A minibinder against a peptidase C39-like domain-containing protein from Saprolegniaceae

Target sequence: MATVRQVRQTDFTAAKGNSLQACIASLRGVELDAVPNFILDPSGYMPAINRYLAPQGLTFEKINLAADGSVPADTSLLQPGSAVVLRGKSPRGDFGHVVVARVEASGQAFEPIMDPHPDDAFLDGPGQWVGVLVPTAIARA

Starting binder sequence: NEAENRARFRAFFRDPELRRIFEELRRNVRRDREKTKELFRRLVERSGLTPANFRILFREQGVLEDPLDQEELMDELMR

Co-folded model of the target and the binder:
């Protein structure tokens, strides 16, 4: 049942491409410019996201998917109906892309629902990983 | 900062051997990951640059087309 804000990325270059910024803004329900462009952080995007989320009581948890896109057996963080960042292959070439997806009722599959790219083509092929916003109290309980 | 990075990378590219290793890495990064790891190790040893320096350098040089692909590459190379 997740609904998310549509947020378009504004940069498509290797140096500053901001699809991840747009995905986090979408999940947080804010404008693009309210979120840092995490890939510019010299410490890496994971520390950058978690620094942004920490004051909000959230952590960003990355879950790698199997080669066929299937969910690992020990994954309890994927609540059906919730929204996550989904990374996969771009439909525009041999490189990656991220979108926002809804966790399906099974908890084992994802429905793309927000594409930062204006062509709304989402992903090509199986997902590669998902990023989940988890309340800090629950993630460490 | 940007000015320190520009000077650092200018010095990096003044070294003909670092240029050769970097160019060879670019040619292999999509094709041969083990070769890429070996070339990266040689870049680190000769240049003395830090992981943060290489994240910025690779991003600015467009070694891969997607910034997240570059971050995952860097994570693998740092392992």
């Amino acid at each position: 049942m997740a609904t998310v804000r549509q947020v378009r990325q504004t940069d498509f270059t290797a140096a500053k491409g901001n699809s991840l910024q747009a995905c986090i803004a979408s999940l947080r329900g804010v404008e693009l410019d309210a979120v840092p462009n995490f890939i510019l952080d010299p410490s890496g995007y994971m520390p950058a996201i978690n620094r942004y989320l920490a004051p909000q009581g959230l952590t960003f948890e990355k879950i790698n998917l199997a080669a066929d896109g299937s969910v690992p057996a020990d994954t309890s963080l994927l609540q059906p109906g919730s929204a996550v960042v989904l990374r996969g292959k771009s439909p525009r070439g041999d490189f990656g892309h991220v979108v926002v997806a809804r966790v399906e009722a099974s908890g084992q599959a994802f429905e793309p629902i927000m594409d930062p790219h204006p062509d709304d083509a989402f992903l090509d092929g199986p997902g590669q990983w998902v990023g989940v916003l988890v309340p800090t109290a629950i993630a460490r309980a | 900062n940007e000015a320190e990075n520009r000077a650092r990378f200018r010095a990096f590219f003044r070294d003909p051997e670092l240029r050769r290793i970097f160019e060879e890495l670019r040619r292999n990064v999509r094709r041969d990951r083990e070769k890429t790891k070996e070339l990266f190790r040689r870049l680190v040893e000769r240049s003395g640059l830090t992981p943060a320096n290489f994240r910025i350098l690779f991003r600015e040089q467009g070694v891969l087309e997607d910034p997240l692909d570059q971050e995952e590459l860097m994570d693998e190379l740092m392992r």

All structures and binding outcomes described here were computed, and none was measured.

The first mutant changed binder arginine 30 to lysine, leucine 68 to valine and glutamate 72 to arginine, and its modelled interaction was far weaker than that of the starting design. No reliable pose emerged. Originally, Arg30 hydrogen-bonded to the backbone of target Asp94, Leu68 nestled among target Leu20, Ile39, Tyr45 and Val98, and Glu72 bonded to target Lys62 and Trp129. A shorter hydrophobic side chain or a reversed charge could each have been responsible.

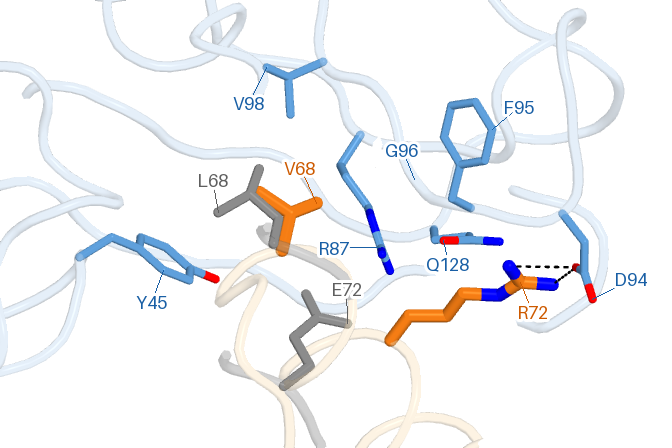
Leucine 68 to valine and glutamate 72 to arginine near target Tyr45, Arg87 and Val98, with old side chains gray, new ones orange and target residues blue. Dashes in these pictures mark polar contacts in a single prediction; the description keeps to bonds found in a majority of the models.

Changing binder glutamate 65 to leucine and glutamate 72 to serine was computed to be unfavorable, and the placement became uncertain. Glu65 had rested against target Phe95, and Glu72 had formed a salt bridge with target Lys62. Serine is short and uncharged and could not supply that bridge, although its effect was not isolated.

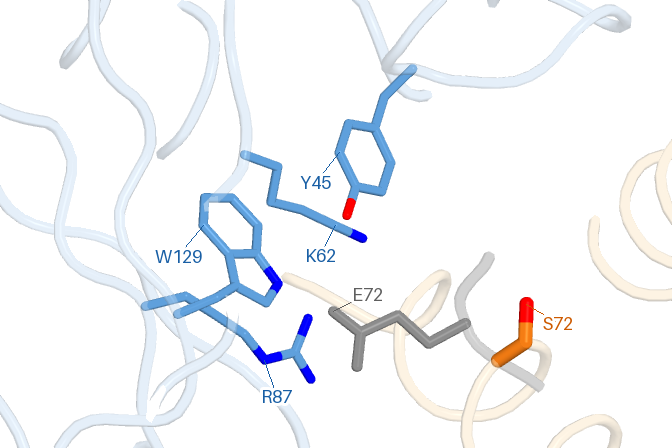
Glutamate 72 to serine, with target Tyr45, Lys62, Arg87 and Trp129.

A mutant combining binder arginine 30 to methionine, glutamate 65 to glycine and glutamate 71 to tyrosine came out behind in the prediction, without a dependable pose. It removed the side chains that had met target Asp94 and Phe95 and introduced a bulky ring where Glu71 had lain against target Tyr45. The starting design remained the running best.

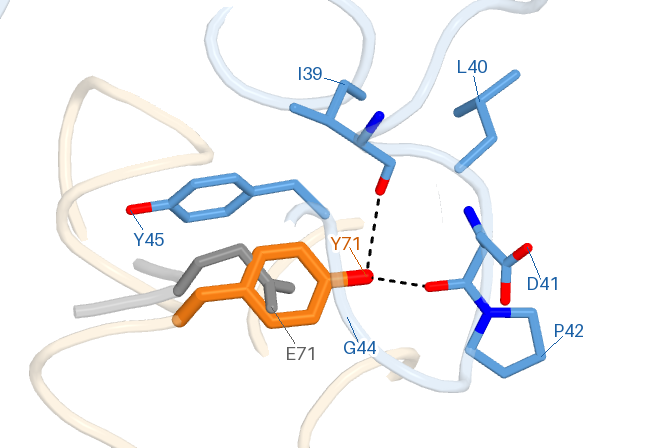
Glutamate 71 to tyrosine, with target Ile39, Pro42, Gly44 and Tyr45.

With binder glutamate 71 to alanine alone, predicted affinity rose sharply, and this mutant became the running best. Alanine kept the contact with target Tyr45, probably fitting beside the ring more easily than a long, charged side chain that favors water. Nearby, binder Asp66, Leu68 and Glu72 gained packing against target Phe95, Trp129 and Tyr45, respectively. Binder Arg59 lost its hydrogen bond to target Ile39, and Asp66 and Leu68 lost contact with target Gly96 and Leu20.

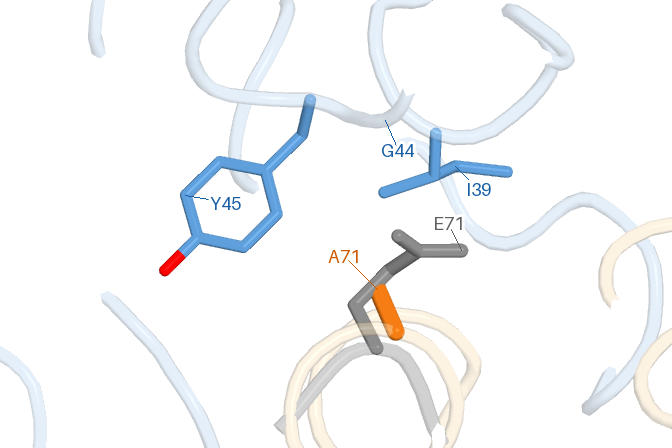
Glutamate 71 to alanine, with target Ile39, Gly44 and Tyr45.

Binder arginine 41 to lysine, glycine 62 to alanine and methionine 78 to leucine were together predicted to stabilize the complex, and all were carried forward. Binder positions 41 and 78 made no consistent contact, and loop position 62 only grazed target Ala14 before and after. Binder Arg59 even lost its hydrogen bond to target Ala15, so the contacts did not explain the gain.

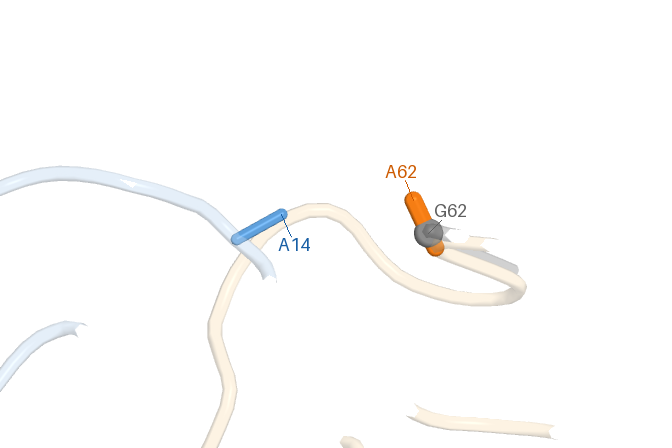
Glycine 62 to alanine, with target Ala14.

When binder glutamate 65 to glycine, proline 67 to leucine and arginine 79 to tyrosine were combined, the modelled interaction became much weaker and no trustworthy pose remained. Terminal Arg79 had made no lasting contact, whereas Glu65 had touched target Phe95 and Pro67 had fitted against target Ala14, Gly17 and Ile39. Losing proline's compact, rigid ring at the start of the binder's fifth helix was one plausible cause.

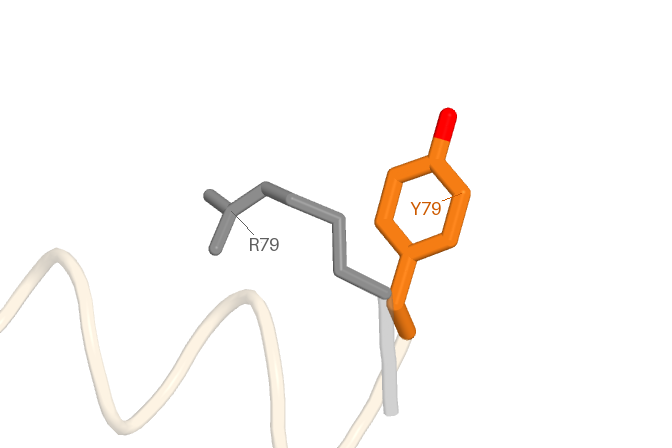
Arginine 79 to tyrosine, overlaid on the earlier design's pose, with no target residue close enough to draw.

The mutant with binder alanine 52 to glycine and methionine 74 to isoleucine came out ahead in the prediction and became the running best. Position 52, in the fourth helix, now only brushed target Pro42, and position 74 still lacked steady contact. Binder Arg59 regained hydrogen bonds to the backbone of target Ala15 and Ile39, and binder Gln70 gained one to that of target Ala14. Binder Arg55 lost packing against target Pro42 and Ser43, as did Glu72 against target Trp129. The binder may have settled differently, but neither substitution could be credited alone.

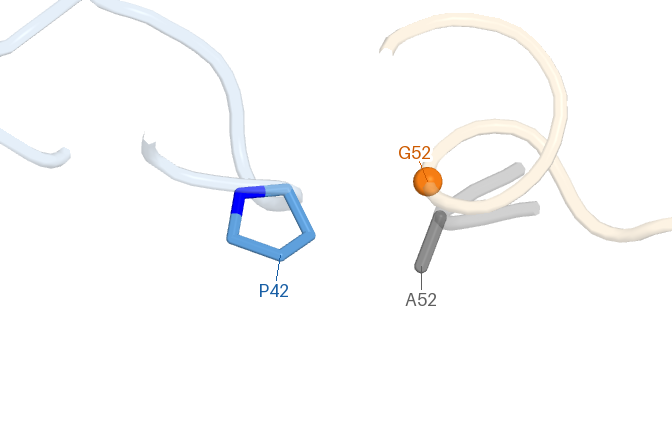
Alanine 52 to glycine, with target Pro42.

Changing binder arginine 55 to valine, arginine 59 to phenylalanine and glutamate 72 to arginine was computed to be highly unfavorable, leaving the pose unresolved. The arginines had donated hydrogen bonds to the target backbone, Arg55 at Pro42 and Arg59 at Ala15 and Ile39, which hydrocarbon side chains cannot do. Glu72 by now formed a salt bridge with target Arg87, which would be expected to repel another arginine.

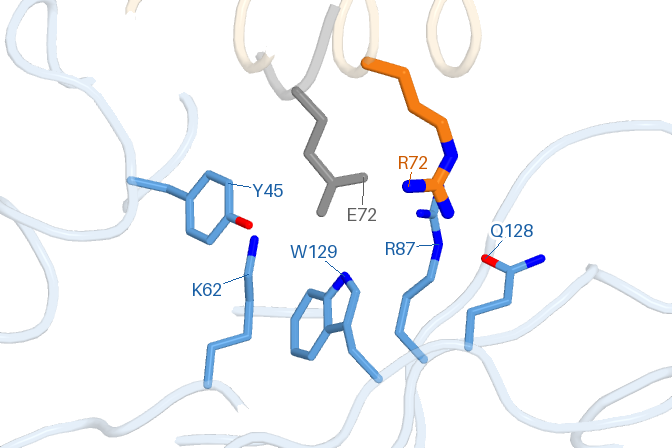
Glutamate 72 to arginine, overlaid on the earlier design's pose, with target Tyr45, Lys62, Arg87 and Trp129.

Predicted affinity fell steeply with binder arginine 59 to lysine alone. Lysine kept the packing against target Ala15, Ile39 and Leu40 and the hydrogen bond to Ile39, but not the bond to Ala15. Positive charge was therefore insufficient, and arginine's broad guanidinium group probably spanned these backbone sites better. The missing bond may not have been the whole cause, since an earlier running best had also lacked it.

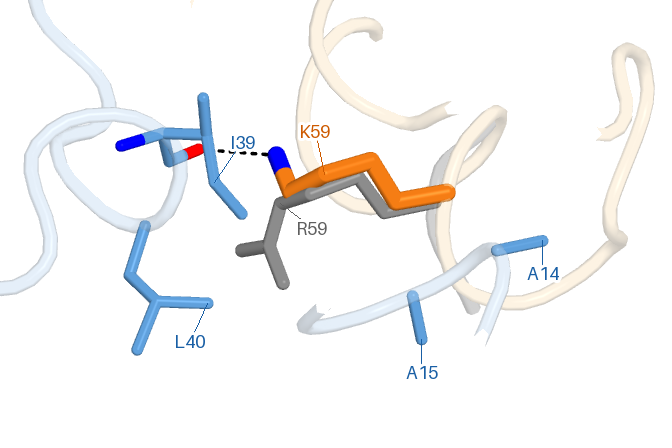
Arginine 59 to lysine, with target Ala14, Ala15, Ile39 and Leu40.

Binder aspartate 69 to histidine was predicted to destabilize the complex severely. Aspartate had formed a salt bridge with target Arg87 and a hydrogen bond to the backbone of target Gly96, whereas histidine made only glancing contact with these residues and Phe95. The site appeared to need a small, negatively charged group able to serve both partners.

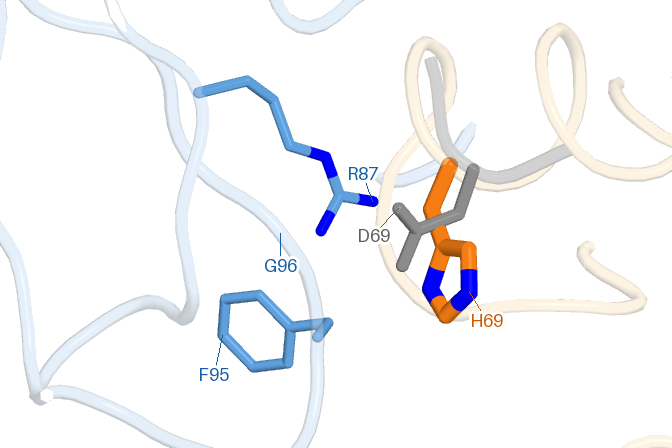
Aspartate 69 to histidine, with target Arg87, Phe95 and Gly96.

A mutant with binder aspartate 66 to threonine, proline 67 to valine and aspartate 69 to glutamate came out far behind in the prediction and could not be placed reliably. The original residues had met the target around Phe95, Gly17 and Arg87, respectively. Glutamate preserved the charge at position 69 but added length, and whether it would be tolerated alone remained unknown.

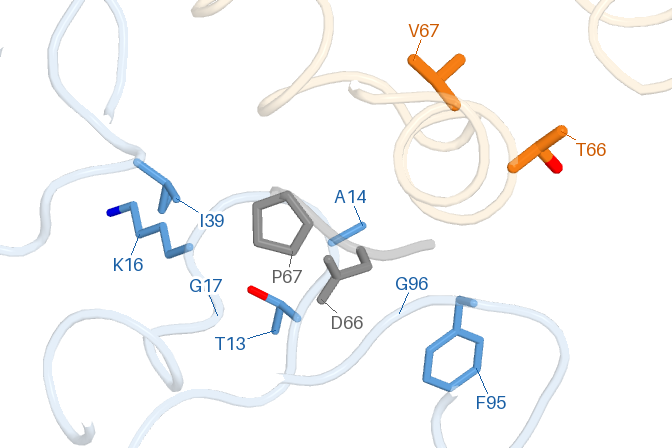
Proline 67 to valine and aspartate 66 to threonine, overlaid on the earlier design's pose, with target Ala14, Gly17, Ile39 and Phe95.

Binder aspartate 66 to alanine by itself made the modelled interaction far weaker, with no convincing pose. In the running best, this loop residue had merely leaned against target Phe95, which hardly explained so large a loss. Aspartate often caps the start of a helix and may have organized the one that follows. Its charge may also have mattered, since it had paired with target Arg87 in the starting design.

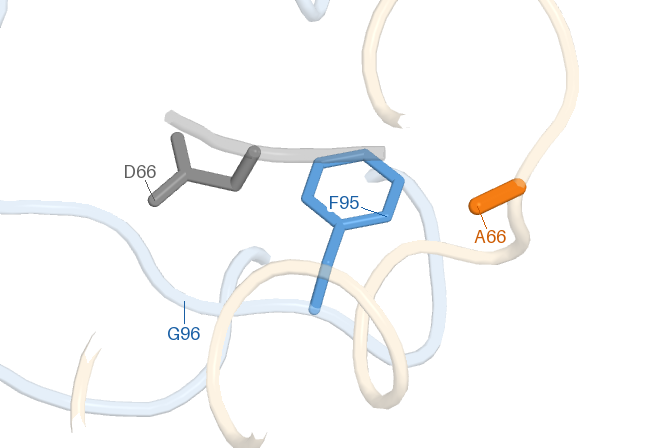
Aspartate 66 to alanine, overlaid on the earlier design's pose, with target Phe95 and Gly96.

For binder arginine 30 to asparagine, arginine 55 to leucine and proline 67 to isoleucine, predicted affinity dropped greatly and the docking was uncertain. Asparagine may have been too short to reach target Asp94, leucine could not reproduce the side-chain hydrogen bond to target Pro42, and isoleucine may have crowded target Gly17. Their separate effects could not be distinguished.

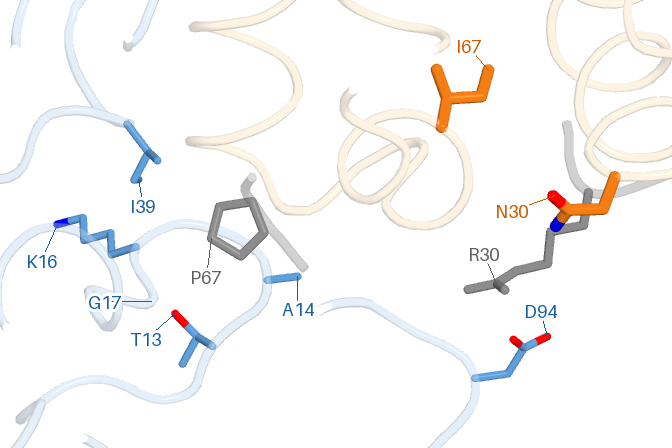
Proline 67 to isoleucine and arginine 30 to asparagine, overlaid on the earlier design's pose, with target Ala14, Gly17, Ile39 and Asp94.

Changing binder arginine 8 to alanine, arginine 30 to lysine and glutamate 38 to arginine left predicted affinity about the same, and the substitutions were not kept. Helical positions 8 and 38 made no regular contact, and Lys30 preserved the hydrogen bond to the backbone of target Asp94. This suggested that the first mutant's loss arose at binder position 68, 72 or both.

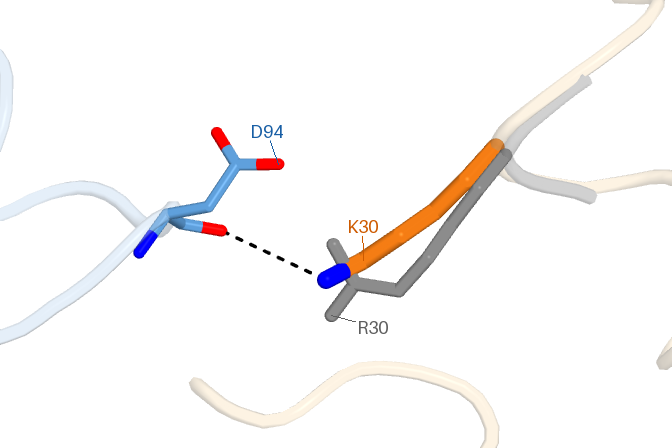
Arginine 30 to lysine, with target Asp94.

Together, binder arginine 59 to phenylalanine and aspartate 66 to asparagine were computed to be very unfavorable, and no credible pose was found. Phenylalanine could not donate hydrogen bonds to target Ala15 and Ile39, while asparagine kept a similar shape beside target Phe95 but lacked the charge. Both positions had already been sensitive to single substitutions.

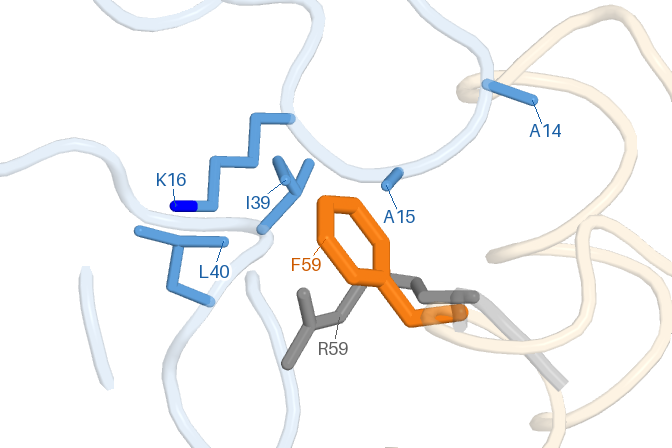
Arginine 59 to phenylalanine, overlaid on the earlier design's pose, with target Ala15, Ile39 and Leu40.

With binder aspartate 69 to tyrosine, the modelled interaction weakened greatly. The ring lay against target Arg87 and hydrogen-bonded to target Gln128, but the salt bridge and this position's bond to target Gly96 disappeared. Binder Asp66 took up a bond to Gly96, among other new contacts, while binder Glu65, Pro67 and Gln70 lost contacts with target Phe95, Gly17 and Ala14. As with histidine, a ring seemed a poor replacement for the compact carboxylate.

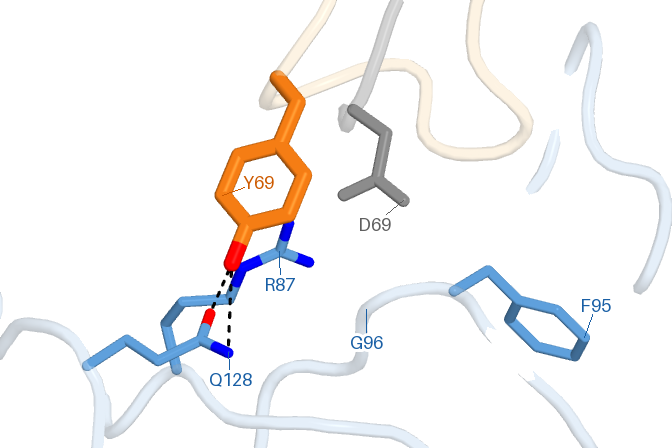
Aspartate 69 to tyrosine, with target Arg87, Phe95, Gly96 and Gln128.

Binder glutamate 65 to arginine, aspartate 66 to asparagine and leucine 68 to threonine were jointly predicted to destabilize the complex heavily, and the binder's position was left in doubt. The loop beside target Phe95 lost its acidic pair, and a smaller, polar residue replaced the leucine that had sat among target Ile39, Tyr45 and Trp129. Either change could have contributed.

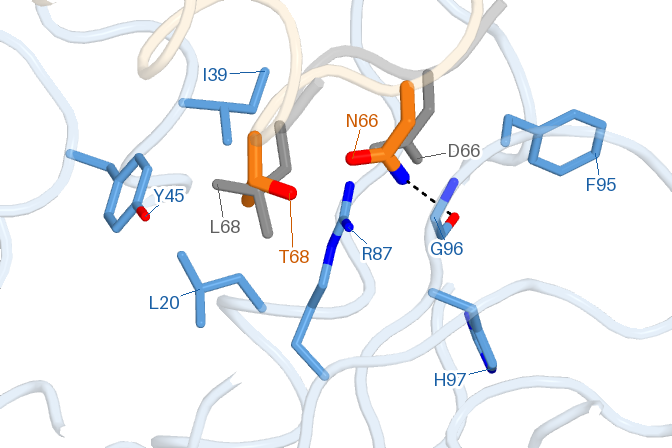
Leucine 68 to threonine and aspartate 66 to asparagine, with target Ile39, Tyr45, Arg87 and Phe95.

The mutant pairing binder arginine 55 to lysine with arginine 59 to tyrosine came out far behind in the prediction. Lys55 touched target Pro42 without hydrogen-bonding to it, and Tyr59 bonded to the backbone of target Ile39 but no longer to that of Ala15. Binder Asp66, Asp69 and Glu72 also lost interactions with target Phe95, Gly96 and Arg87, respectively, suggesting that the disturbance spread across the interface.

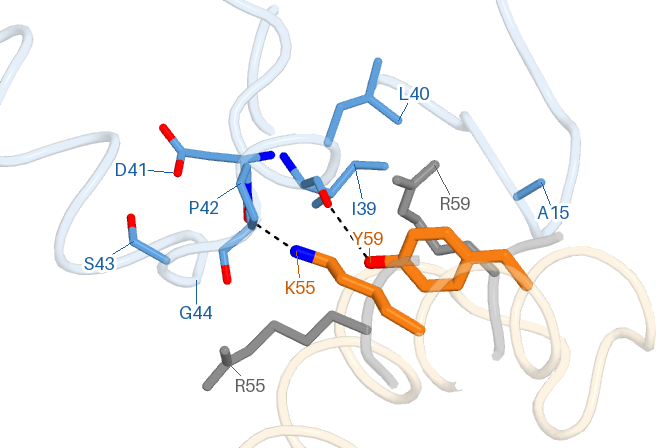
Arginine 59 to tyrosine and arginine 55 to lysine, with target Ala15, Ile39, Leu40 and Pro42.

The best design overall carried binder arginine 41 to lysine, alanine 52 to glycine, glycine 62 to alanine, glutamate 71 to alanine, methionine 74 to isoleucine and methionine 78 to leucine. Its interface was predicted with confidence, and its modelled interaction was far stronger than that of the starting design.

Final binder sequence: NEAENRARFRAFFRDPELRRIFEELRRNVRRDREKTKELFKRLVERSGLTPGNFRILFREQAVLEDPLDQAELIDELLR

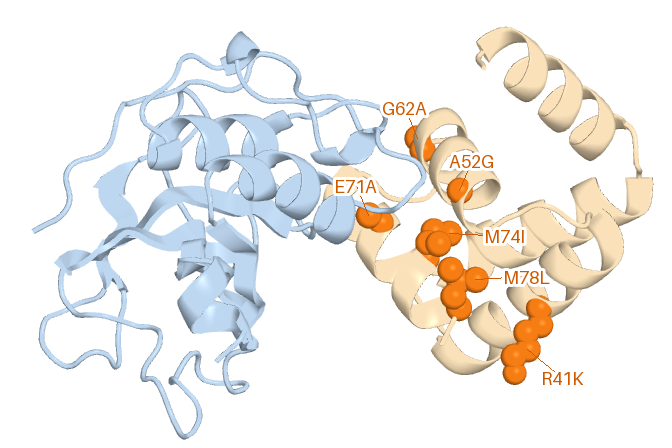
The whole final complex, with the target pale blue, the binder pale orange and side chains that differ from the start as orange spheres.

Against this target, the predictions favored arginine at binder position 59 to bond with the backbone of target Ala15 and Ile39, aspartate at 69 for target Arg87 and Gly96, aspartate at 66 beside target Phe95, and a small alanine at 71 against target Tyr45. Single substitutions supported each of these preferences.

Evidence from combined substitutions, and therefore less certain, favored binder Arg55 for the backbone of target Pro42, Glu65 beside target Phe95, compact Pro67 against target Ala14, Gly17 and Ile39, hydrophobic Leu68 among target Ile39, Tyr45 and Trp129, and acidic Glu72 for target Arg87, Tyr45 and Trp129. Binder position 30 accepted either arginine or lysine for the backbone of target Asp94. The predictions argued against replacing binder Arg59 even with lysine, putting a ring at position 69, or removing the acidic side chains that faced the target around Arg87.